# Designing a minibinder against a Lentisphaera monooxygenase

The binder covers a surface where a helix of the target runs into a strand, next to a hydrophobic pocket. Two binder helices lie against this surface, and the binder's C-terminal tail reaches into the pocket. The target is an antibiotic biosynthesis monooxygenase from Lentisphaera, or possibly one domain of it. All structures and outcomes here are computed rather than measured, and real binding may differ.

Target sequence: MITKWIEFQVAEESIEFFAKVMAGLESESKVEQGCVLYAVYQSKDDSSLFTVLESWASAEDLEAHRQAPHLKAFKSSCGDMILNKRALELDSITKEK

Starting binder, 64 residues: SSRMRRAMEELLERLGMRGRAYALRRLRRRIRRAFREGELSPEEFEEAQEWLYELIDRFNPIDI

Folding the sequences together gives this model.
């Protein structure tokens, strides 16, 4: 299982458009093969700050997600709206058995 | 214009992520304006957009 936490700051003039695109991206990603979790959040304290928490059953499933048409469309339409980002790869603090 | 493309790439290499985002958004607007004003054919517009998408992927990559 691969778990990622991504934080990104969006250009102020793009926030409303970006949020609509991310809602669609969340919906399409949730139903992909091997998607365990795909959740998008917007900070209550700073509306320009968005996060994604995502988990994939395998590296192959994550790679397929990166090649998906909806993800390519997101990058093309919104990639110039991202002013800053930070990404973490995470392990569960309790081992899966 | 390969000279203009090279100049844009050199600018993007010098900028941080915030500056890159603003430069790329400005480039997107210029491409759209040029097409709207008849300065680009449909083929030239598509080619310019493909270049923009390559720059975004190269200089402001997002993997989510």
């Amino acid at each position: 299982m691969i778990t990622k936490w991504i934080e990104f700051q969006v250009a102020e003039e793009s926030i409303e458009f970006f949020a609509k695109v991310m809602a669609g991206l969340e919906s399409e990603s949730k139903v992909e093969q091997g998607c365990v979790l795909y959740a998008v959040y917007q900070s209550k304290d700073d509306s320009s700050l968005f996060t994604v928490l995502e988990s994939w059953a395998s590296a192959e499933d994550l790679e397929a997600h990166r090649q998906a048409p909806h993800l390519k469309a997101f990058k093309s339409s919104c990639g110039d709206m991202i002013l800053n980002k930070r990404a973490l790869e995470l392990d569960s603090i309790t081992k899966e058995k | 214009s390969s000279r203009m493309r090279r100049a844009m790439e050199e600018l993007l290499e010098r900028l941080g992520m915030r500056g890159r985002a603003y430069a790329l958004r400005r480039l997107r607007r210029r491409i759209r304006r040029a097409f709207r004003e008849g300065e680009l054919s449909p083929e030239e517009f598509e080619e310019a957009q493909e270049w923009l998408y390559e720059l975004i992927d190269r200089f402001n990559p997002i993997d989510i």

Each step makes one substitution in the binder and is compared with the working design, the best one so far.

## The tail and the pocket

The binder's terminal I64 sits among target residues I6, F8, M22, L25 and F74, with backbone hydrogen bonds to Y38 and H65. What does I64A do?

It ranks better and becomes the working design. Alanine keeps both hydrogen bonds and still touches F8 and F74. Binder I62 gains contact with target K75 and C78, and binder R25 with the backbone of target D80, although the salt bridge from binder D63 to target K75 goes. A smaller terminal residue may let the rest settle more comfortably.

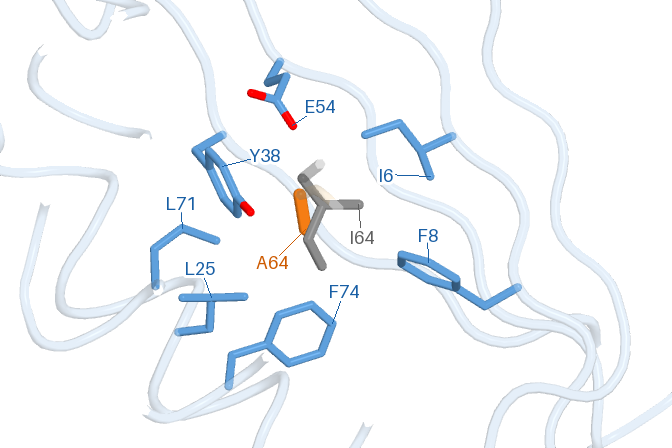
I64A among target I6, F8, L25, Y38 and F74, with the old side chain gray, the new one orange and target residues blue. These views use one predicted model apiece and draw its polar contacts as dashes; the description keeps to bonds found in a majority of the models.

Binder P61 makes a backbone hydrogen bond to target K85. How does P61G fare?

The modelled interaction gets weaker. The hydrogen bond survives, so the cost probably lies in flexibility: proline restricts the backbone, while glycine leaves the tail more freedom to lose on binding.

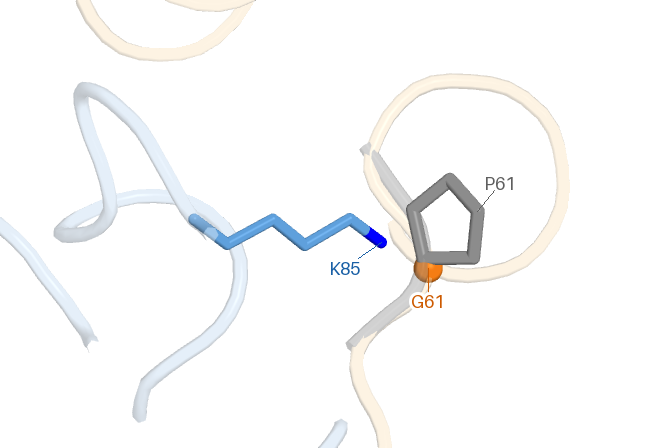
P61G beside target K85.

What happens with A64F, where the binder's alanine touches target F8 and F74 and hydrogen-bonds to Y38 and H65?

This variant is far inferior by the score. The ring reaches target I6, F8, M22, V52, F74 and I82, but both backbone hydrogen bonds disappear, as does the contact between binder I62 and target F8. Its bulk seems to push the tail out of position.

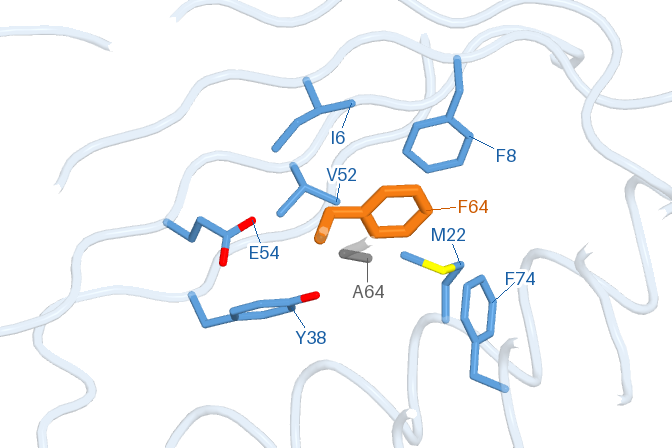
A64F among target I6, F8, M22, V52 and F74.

## The helical face and the binder's terminus

I56, in the binder's third helix, rests against target G79 and D80. What is the effect of I56G?

It is predicted to be very harmful, and the binder can no longer be placed reliably. Target G79 has no side chain, so isoleucine can lie close to the backbone there. Glycine probably leaves a gap, and it also tends to destabilize helices.

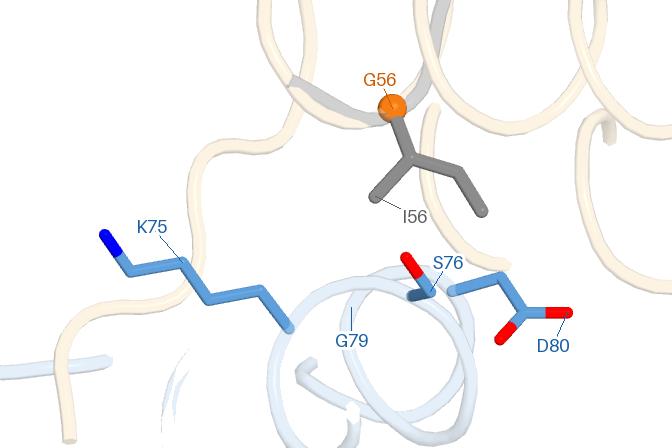
I56G laid onto the earlier design's pose, near target K75, S76, G79 and D80.

In the second helix, binder L24 touches target D80. How does L24H compare?

It ranks far worse, with no dependable binding arrangement. One contact hardly explains so large an effect. Leucine may also support the binder's own helical packing, which a polar ring could disturb.

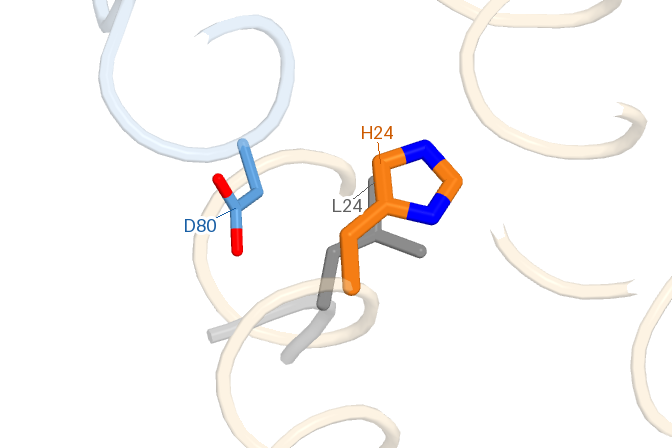
L24H near target D80.

Binder A64 lies against target F8 and F74, its backbone held by Y38 and H65. What comes of A64Q?

The variant is predicted to bind much worse. The binder adopts a different pose, with glutamine against target R86 and L88. A longer, polar side chain is probably hard to accommodate in the hydrophobic pocket.

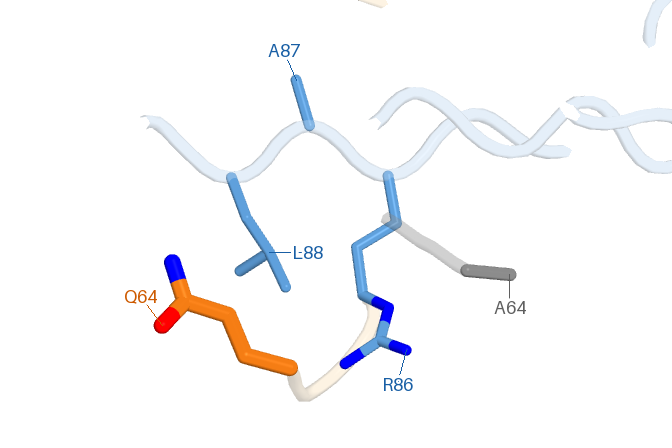
A64Q near target R86, A87 and L88, with the earlier binder laid onto the variant's pose.

Binder R28 forms a salt bridge with target D80 and a hydrogen bond to the backbone of S76. What does R28K change?

The design ranks worse. Lysine keeps the salt bridge and leans on D80, but the bond to S76 is gone. Arginine's broad guanidinium group can serve two partners at once, which likely matters beyond its charge.

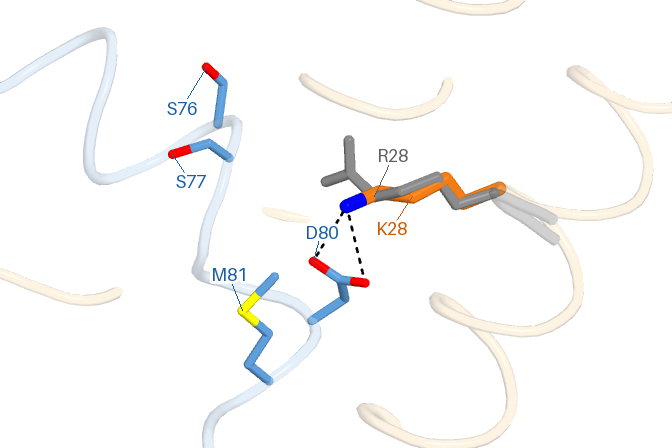
R28K near target S76, S77, D80 and M81.

What about L24E, replacing the binder leucine that touches target D80?

The modelled interaction gets much weaker, and no trustworthy pose emerges. Repulsion from D80 may contribute, but histidine fared badly too, so losing leucine's hydrophobic fit is the more general explanation.

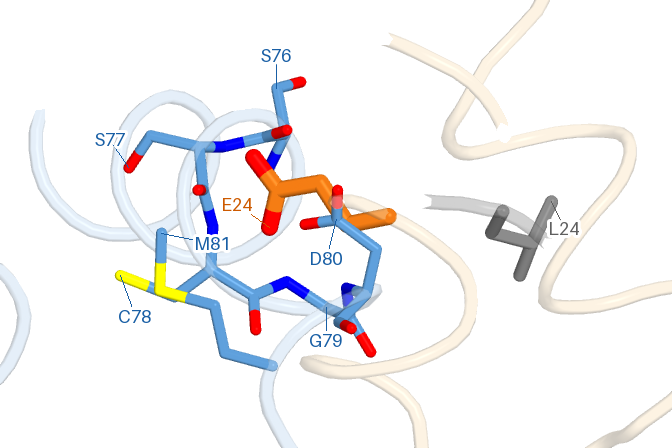
L24E laid onto the earlier design's pose, beside target S76 through M81.

How does A64V perform, given the binder alanine's contacts with target F8 and F74 and its backbone bonds to Y38 and H65?

It is far inferior by the score. Valine keeps all of these, yet elsewhere binder L24 and R25 lose interactions with target D80, and binder I62 leaves target K75. Even modest extra bulk may shift the whole binder. Alanine outranks isoleucine, phenylalanine, glutamine and valine here, which suggests a preference for small size.

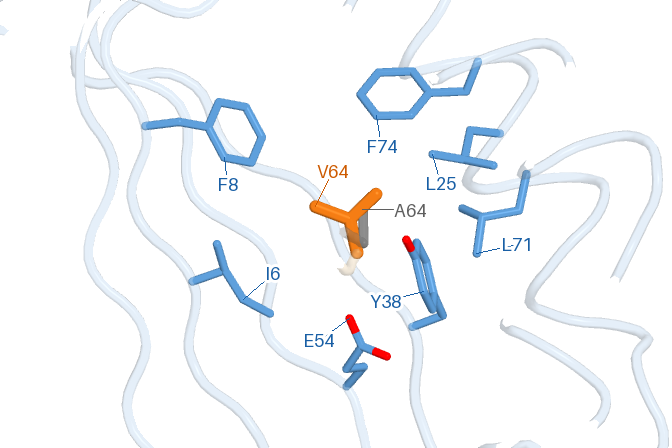
A64V among target I6, F8, L25, Y38 and F74.

L24I swaps the binder leucine next to target D80 for its isomer. What follows?

This substitution is predicted to be very harmful, leaving the binder's placement uncertain. Hydrophobicity alone is therefore not enough. Isoleucine branches nearer the backbone and favors helices less. Together with histidine and glutamate, it suggests that the position needs leucine's particular shape, though the contacts do not show why.

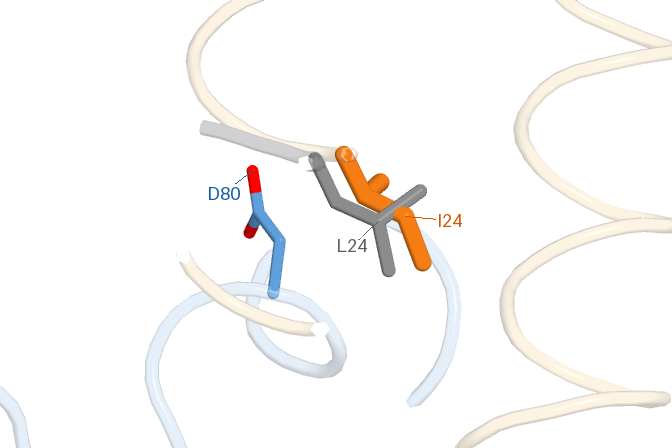
L24I near target D80.

## Around target S76, G79 and D80

Binder Y53 lies against target S76. What is the result of Y53N?

It is predicted to bind worse. Asparagine still touches S76, but binder I56 loses contact with target D80. Tyrosine's broad ring may cover this spot better and help support the neighboring turn of helix.

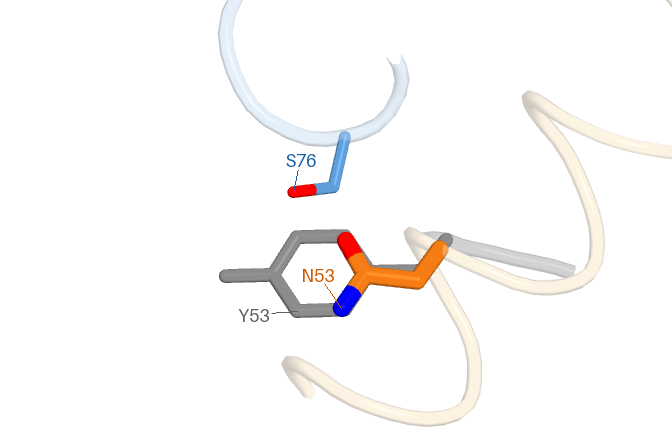
Y53N beside target S76.

Just past the third helix, binder N60 hydrogen-bonds to the backbone of target G79 and I82. How does N60M turn out?

It is far superior by the score and joins I64A in the working design. Methionine gives up both hydrogen bonds and lies against G79. Binder M17 now touches target I82 and binder A21 touches target D80, while binder L24 leaves D80 and binder I62 leaves target K75 and C78. Hydrophobic cover over this exposed backbone may be worth more than hydrogen bonds that compete with water, and the small rearrangement may help too.

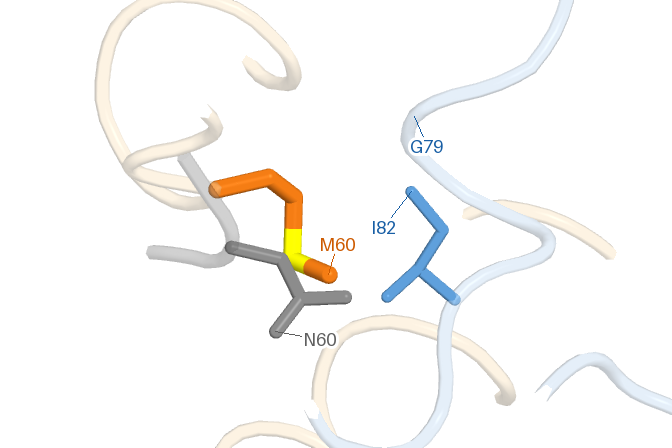
N60M near target G79 and I82.

What does I56M do where the binder's isoleucine meets target G79 and D80?

The design ranks far worse. Methionine touches target S76 and D80 but no longer G79. Since glycine was also costly, the site seems to need a compact, branched side chain seated on G79.

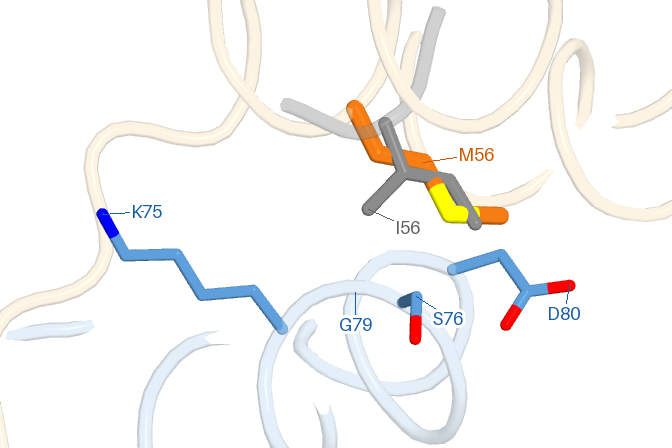
I56M near target K75, S76, G79 and D80.

And how does Y53R fare at the binder tyrosine's contact with target S76?

The modelled interaction gets weaker, although arginine still reaches S76. The contacts alone do not explain this. As with asparagine, a polar side chain may be a poor stand-in for a flat aromatic surface.

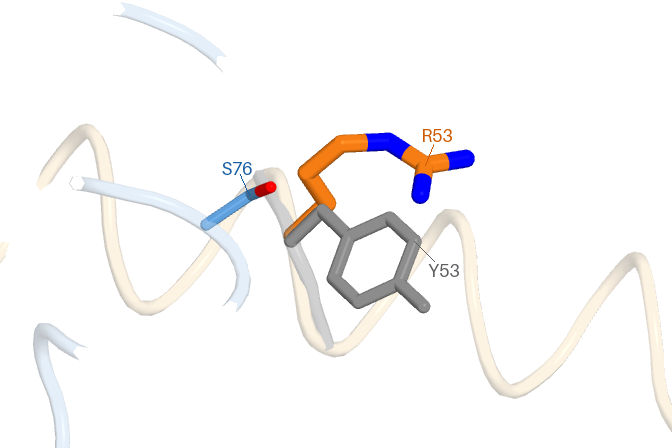
Y53R beside target S76.

## The acidic patch and the pocket's rim

Binder R25 forms a salt bridge with target E13, rests against D80 and hydrogen-bonds to the D80 backbone. What happens with R25Y?

It is predicted to be harmful. Tyrosine still rests against D80, but both polar interactions vanish. A long, positive side chain probably suits this position because it lies between two acidic target residues.

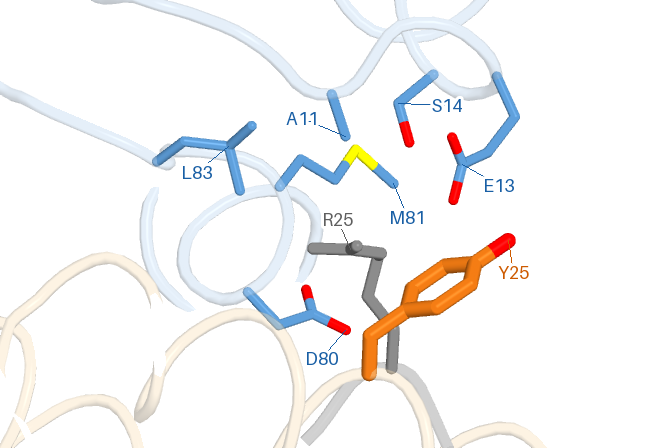
R25Y near target E13, S14, D80, M81 and L83.

Binder I62 nestles against target F8, F74 and I82. What is the effect of I62W?

The variant is inferior by the score. Tryptophan leaves all three for target K75. Binder M60 gains a backbone hydrogen bond to K75, while binder A21 loses contact with target D80. The large ring apparently cannot fit the hydrophobic recess that isoleucine occupies.

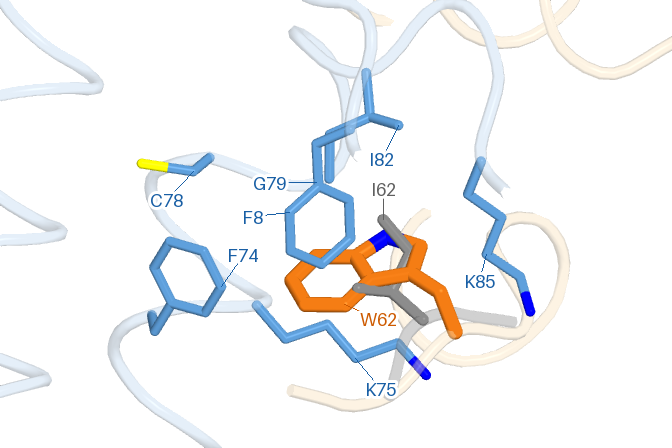
I62W near target F8, F74, K75 and I82.

## What this target wants

The best design overall is N60M+I64A. It ranks far better than the starting binder, and its interface is predicted with confidence.

Final sequence: SSRMRRAMEELLERLGMRGRAYALRRLRRRIRRAFREGELSPEEFEEAQEWLYELIDRFMPIDA

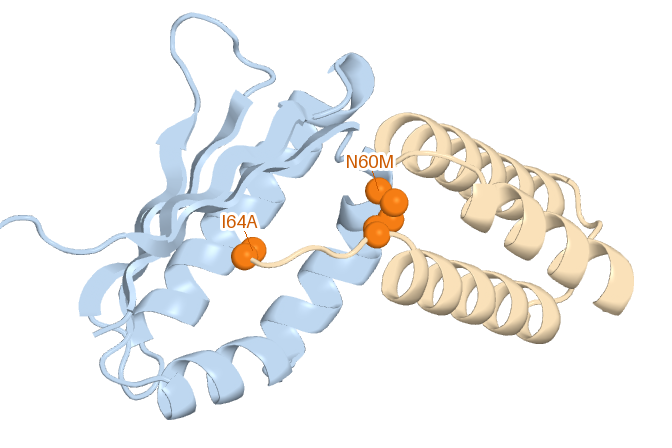
The whole final complex, with the target pale blue, the binder pale orange and the side chains changed by N60M+I64A as orange spheres.

In the tail, the predictions favor a small residue at binder position 64, touching target F8 and F74 with its backbone free to hydrogen-bond to H65. They also favor isoleucine at 62 for the hydrophobic recess and proline at 61, probably for stiffness.

Along the target helix, they favor hydrophobic cover for G79 from binder I56 and M60, and the aromatic binder Y53 over target S76. Arginines at binder positions 25 and 28 match target E13 and D80 while also bonding to the target backbone. Binder L24 is best retained, perhaps for the binder's own structure, since it does not touch the target in the final model. Binder M17, R18, A21 and D63 also make contact, but were not varied.

The predictions argue against extra bulk at binder positions 62 and 64, glycine at 56 or 61, and polar replacements at 24 or 53. Even similar side chains are costly at 24, 28 and 56, so shape appears to matter here as much as chemical class.